A methionine on a helix of the target, an RNHCP domain-containing protein, lay at the heart of the binding site, with a strand and a histidine-bearing loop nearby. The binder was a nanobody (VHH). All structures and outcomes here were computed, and no affinity was measured.

Target sequence: MSFKVINEEFTCEWCGEINPPSKGTCRNHCRKCLCSKHVDEKFPGDRESSCFGKLEAVGAQTHPKHEIVIIHKCQKCGKQIQNKKSEDDNLDEILRIMKSVAERL

Starting nanobody: EVQLVESGGGLVQPGGSLRLSCAASGRTFSIDAMGWFRQAPGQEREFVALILTGLEPGDYSDSAKGRFTISRDNAKNTVYLQMNSLKPEDTGVYFCAALVQSPDPYAYWGQGTQVTVSS

Numbering runs sequentially along each chain and follows no antibody scheme. In the starting model that methionine, target M98, was surrounded by binder L50 and L52 from CDR2 and L99 and Q101 from CDR3. Framework residues F37 and F47 leaned on the same helix, while D32 in CDR1 hydrogen-bonded to target T62. Each candidate was compared with the baseline, the best design up to that point.

## Candidate 1: P57A and Q101M

Together, P57A in CDR2 and Q101M in CDR3 came out ahead in the prediction. Position 57 only grazed target L91 and L95 with either side chain. The new methionine kept the glutamine's contacts with target Q61 and M98 and added I71 and V101, though binder D32 lost a hydrogen bond to target T62. A flexible nonpolar chain plausibly suited this hydrophobic patch, but neither mutation was tested alone. Both were carried forward.

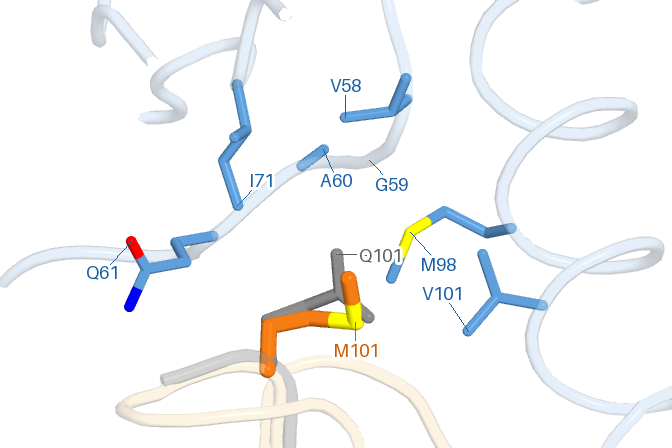
Q101M near target Q61, I71, M98 and V101, with the old side chain in gray, the new one in orange and target residues in blue. In every panel, a dashed line is a polar contact in that particular model; some don't hold up in repeat predictions, and the text doesn't count them.

## Candidate 2: Y106F

The CDR3 mutation Y106F left the prediction essentially unchanged. Either ring merely brushed target L105, so the tyrosine hydroxyl seemed to matter little. The baseline kept Y106.

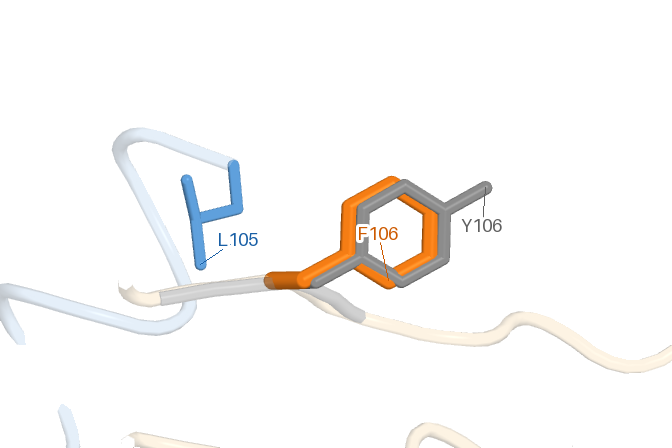
Y106F beside target L105.

## Candidate 3: L99I and P105S

L99I and P105S, both in CDR3, were computed to be unfavorable and were dropped. Leucine had rested against target M98, V101 and A102, whereas isoleucine reached only A102. Binder position 105 stayed at the fringe of the interface. Branching closer to the backbone may have cost reach, although losing the proline's rigidity could also have mattered.

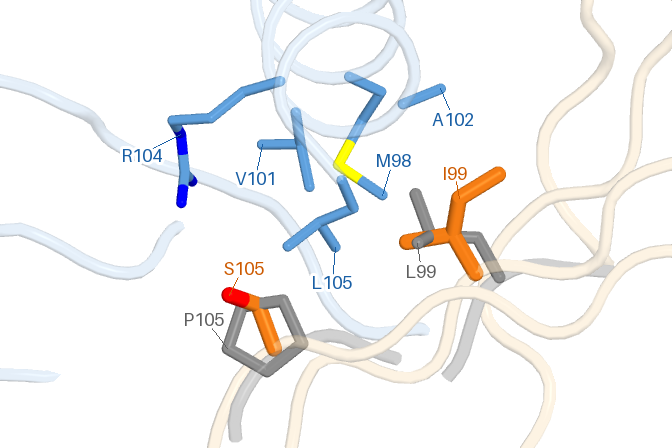
L99I and P105S with target M98, V101, A102 and L105.

## Candidate 4: S102L

S102L in CDR3 was computed to be favorable. Serine had hardly met target Q61, but leucine settled against both Q61 and I71, probably covering strand surface that serine was too small to reach. Backbone hydrogen bonds also appeared from binder F29 to target H63 and from binder D32 and G54 to target T62, while binder T53 and M101 gave up some packing. L102 joined the baseline.

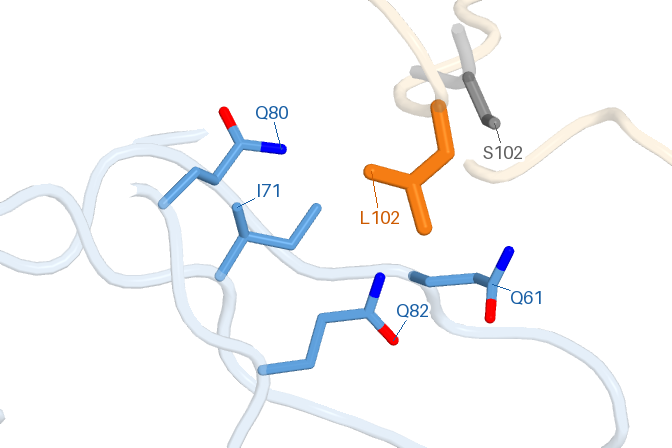
S102L with target Q61, I71, Q80 and Q82.

## Candidate 5: L102A

Trimming that side chain with L102A put the design behind in the prediction. Alanine lost target I71 and scarcely reached Q61, and the backbone hydrogen bonds of binder F29, D32 and T53 disappeared. This largely reversed the previous step, suggesting that leucine also helped seat the other loops. L102 stayed.

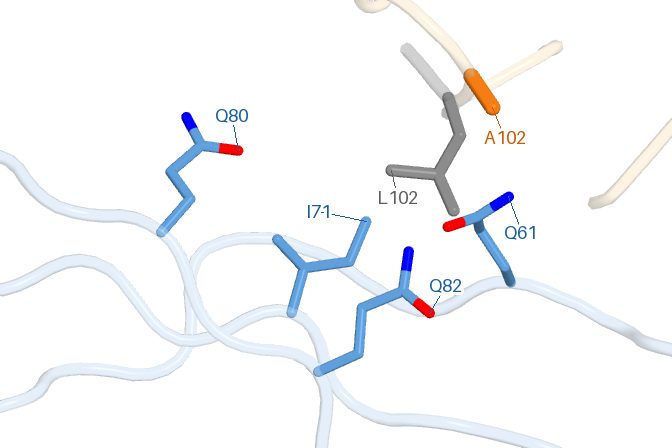
L102A with target Q61 and I71.

## Candidate 6: G58A and L102P

Pairing G58A in CDR2 with L102P was computed to be unfavorable, and neither was kept. Position 58 remained at the edge of target L95. Proline held on to target Q61 but not I71, and the same backbone hydrogen bonds vanished as with L102A. That resemblance pointed toward the proline, without isolating it.

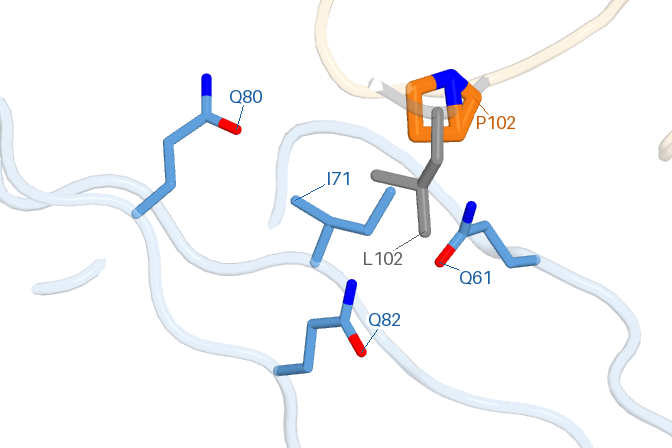
L102P with target Q61 and I71.

## Candidate 7: S30Y

With S30Y in CDR1, the prediction came out about level. Tyrosine, like serine, made only glancing contact with target H63, so its extra bulk apparently found nothing to cover. The baseline did not change.

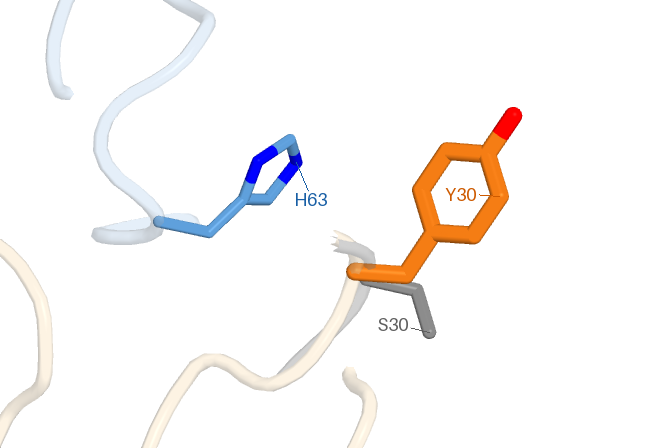
S30Y beside target H63.

## Candidate 8: L102I

The isomer swap L102I came out behind in the prediction. Isoleucine still lay against target Q61 and I71, so the local contacts did not explain the result. Farther off, binder F29 and G54 lost backbone hydrogen bonds and binder L55 left target K85. The different branching may have nudged the other loops, and leucine was retained.

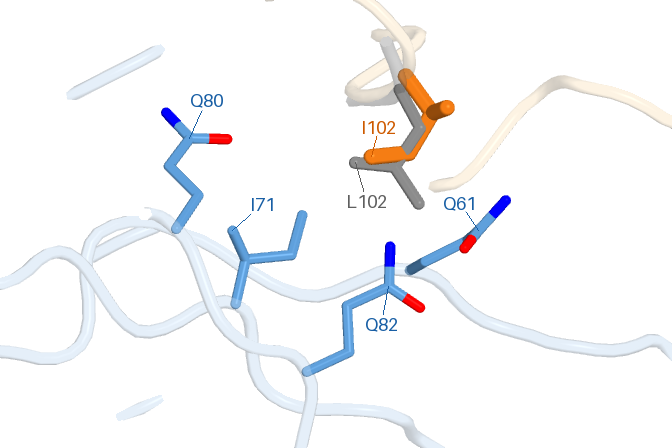
L102I with target Q61, I71, Q80 and Q82.

## Candidate 9: M101G and A107M

The CDR3 pair M101G and A107M was computed to be unfavorable. Binder M101 had spanned target G59, A60, I71, M98 and V101, while glycine made no lasting contact. Methionine at 107 met target L105, as alanine had. The nanobody shifted, trading hydrogen bonds at target T62 and H63 for new ones at Q61. Removing the side chain that bridged strand and helix was the likelier cause, but the mutations were not separated. Both were discarded.

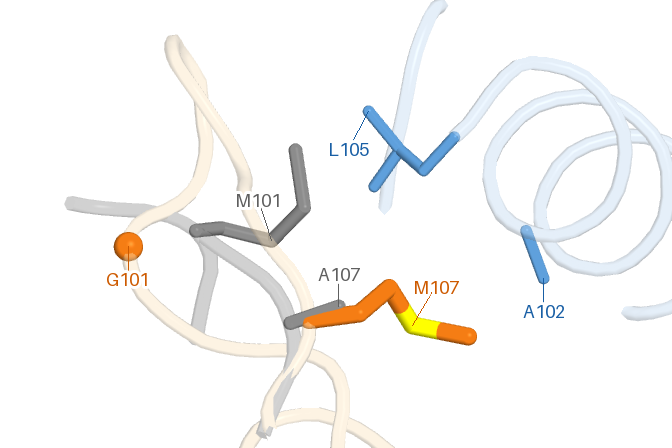
M101G and A107M near target A102 and L105, with the old binder laid onto the new pose.

## Candidate 10: L52N and L102F

Combining L52N in CDR2 with L102F left the design behind in the prediction. Asparagine kept target M98 but lost L95, and phenylalanine kept target Q61 but lost I71. Binder F29 and D32 also lost backbone hydrogen bonds. A polar amide on a hydrophobic helix face, an ill-fitting ring on the strands, or both could have been responsible. Both leucines remained.

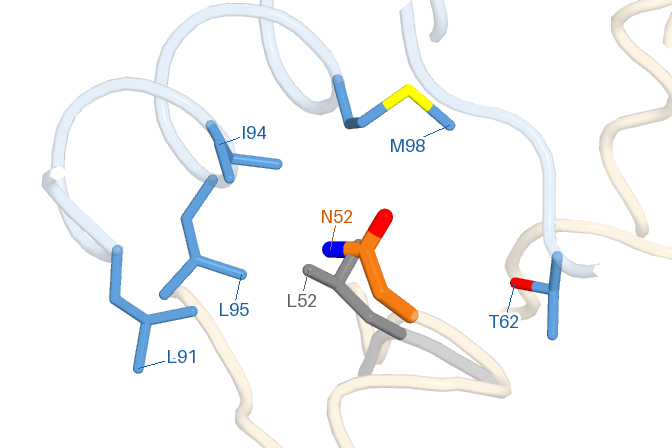
L52N with target L91, I94, L95 and M98.

## Candidate 11: D32Q and L102Y

D32Q in CDR1, made alongside L102Y, came out far behind in the prediction. Aspartate had hydrogen-bonded to target H63 and, through both backbone and side chain, to T62. Glutamine still touched target Q61 but kept only the bond to the T62 backbone. Tyrosine lost target I71 and nearly lost Q61, and binder T53 and G54 no longer bonded to T62. Disturbing both regions at once may explain the size of the drop. Neither mutation was adopted.

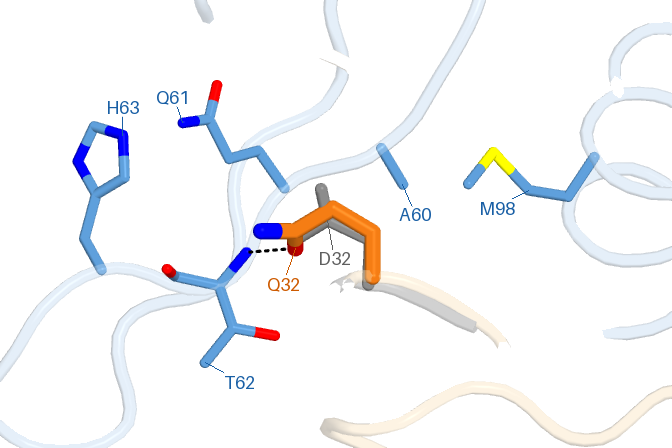
D32Q with target Q61, T62 and H63.

## Candidate 12: L52F and G54L

Enlarging CDR2 with L52F and G54L was computed to be strongly unfavorable. Phenylalanine kept target M98 but left L95 for A60, Q61, T62 and I68. Leucine at 54 touched target T62, H66, E67 and I68, yet lacked the glycine's main-chain hydrogen bond to T62. Binder F29 and D32 lost backbone bonds too. The added contacts probably reflected crowding against the target loop, and the baseline stood.

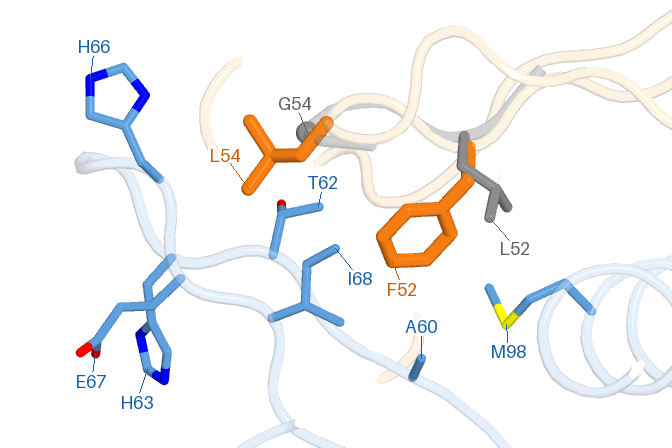
L52F and G54L with target A60, T62, H66, I68 and M98.

## Candidate 13: D32I

On its own, D32I fell far behind in the prediction. Isoleucine lay against target A60, Q61, T62 and M98 but made none of the aspartate's hydrogen bonds, and those of binder F29 and G54 went as well. Nonpolar packing seemed a poor substitute for polar pairing with this loop. D32 was kept.

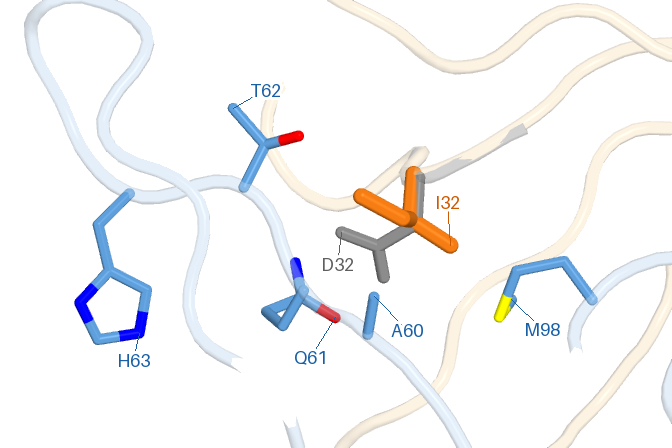
D32I with target A60, Q61, T62, H63 and M98.

## Candidate 14: L99N

L99N in CDR3 was computed to be unfavorable and was set aside. Leucine had covered target M98 and V101, whereas asparagine found no stable partner. The nanobody moved, and binder F29 and G54 lost their hydrogen bonds to the target loop. Taken with the candidate containing L99I, this suggested that both nonpolar character and leucine's shape mattered here.

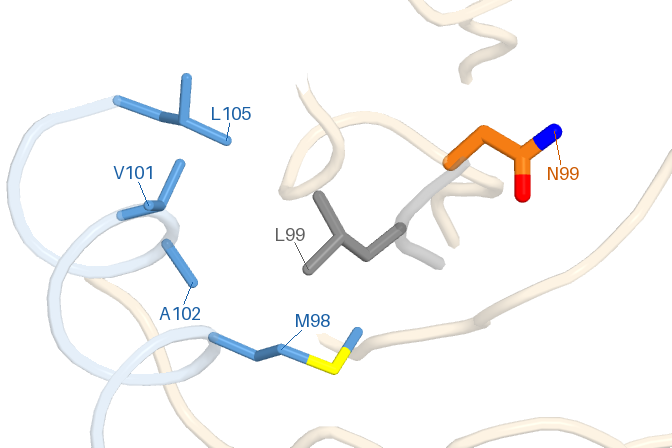
L99N with target M98, V101, A102 and L105.

## Candidate 15: G58A and A107L

G58A in CDR2 with A107L in CDR3 came out ahead in the prediction. Leucine kept the contact with target L105 and extended to A102, while position 58 still only skimmed target L95. Wider coverage of the helix end was the more visible explanation, though neither mutation was isolated. The bond from binder F29 to target H63 was lost here too, so it appeared dispensable. Both mutations entered the baseline.

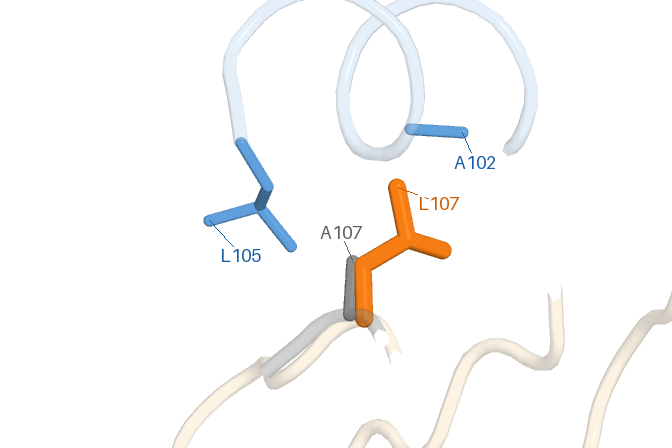
A107L with target A102 and L105.

## Candidate 16: L52F

Tried alone, L52F was computed to be unfavorable. The ring again kept target M98 and exchanged L95 for A60 and I68, while binder F29, L50 and T53 lost packing. Leucine apparently fitted the helix face better, and it stayed. The setback was milder than in candidate 12, hinting that G54L had added a penalty there, although the baselines differed.

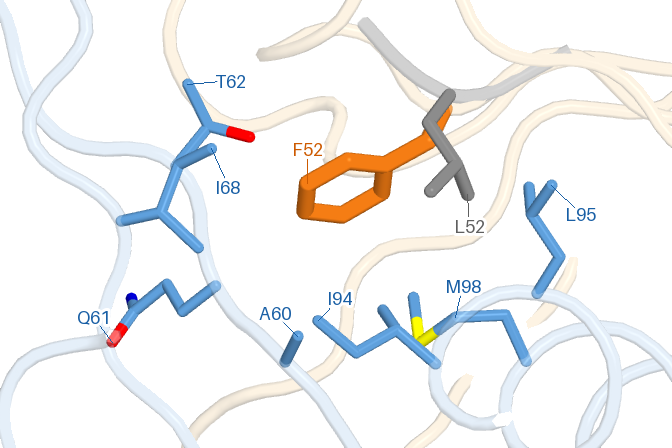
L52F with target A60, I68, L95 and M98.

## Candidate 17: G54K and L55Y

The neighbouring CDR2 mutations G54K and L55Y came out behind in the prediction. Lysine preserved the main-chain bond to target T62, touched T62 and I68, and bonded to the H66 backbone. Tyrosine retained target I68, K85 and L91 but lost T62, and binder F29 left target K65. These mixed changes offered no clear explanation. Neither mutation was kept.

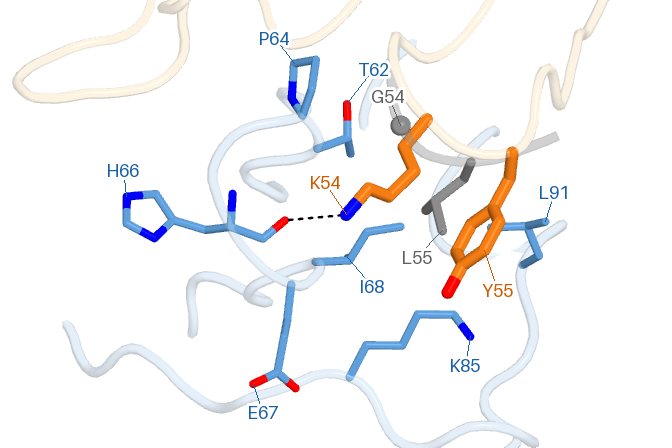
G54K and L55Y with target T62, H66, I68, K85 and L91.

## The resulting design

The best design was candidate 15, carrying P57A, G58A, Q101M, S102L and A107L. It came out far ahead of the starting nanobody in the prediction, with a confidently modelled interface.

Final nanobody: EVQLVESGGGLVQPGGSLRLSCAASGRTFSIDAMGWFRQAPGQEREFVALILTGLEAADYSDSAKGRFTISRDNAKNTVYLQMNSLKPEDTGVYFCAALVMLPDPYLYWGQGTQVTVSS

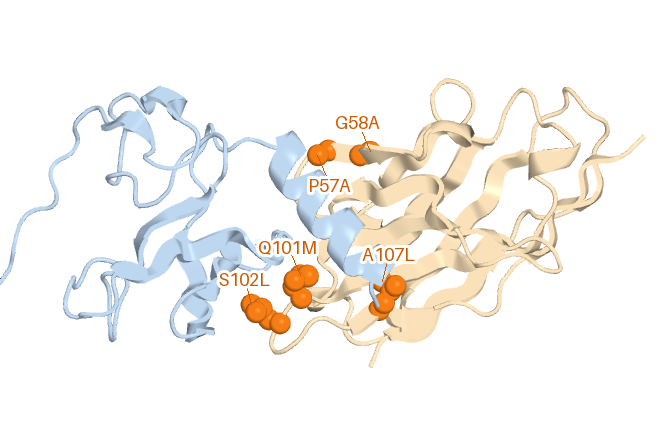
The whole final complex, with the target in pale blue, the binder in pale orange and side chains that differ from the start as orange spheres.

## What the predictions favored

Along the target helix, the predictions favored aliphatic side chains of the right shape. Binder L50, L52 and L99 gathered around target M98, and binder M101 linked it to the strand at I71. Binder L107 covered target A102 and L105, with framework F37 and F47 alongside, although M101 and L107 were each introduced only in a pair. On the strands, leucine at binder position 102 met target Q61 and I71 and outperformed serine, alanine and even isoleucine.

At the target loop around T62 and H63, the predictions favored hydrogen bonding, supplied by aspartate at binder position 32 and the backbone of T53 and G54. The mutations tried at peripheral binder positions 30 and 106 made little difference.

The clearest things to avoid were a hydrophobic replacement for binder D32, an aromatic ring at 52, a polar residue at 99 and departures from leucine at 102. Paired mutations also argued against bulk at 54 and against removing the side chain at 101. Extra contacts were no guarantee of a better prediction, especially when they cost hydrogen bonds to target T62.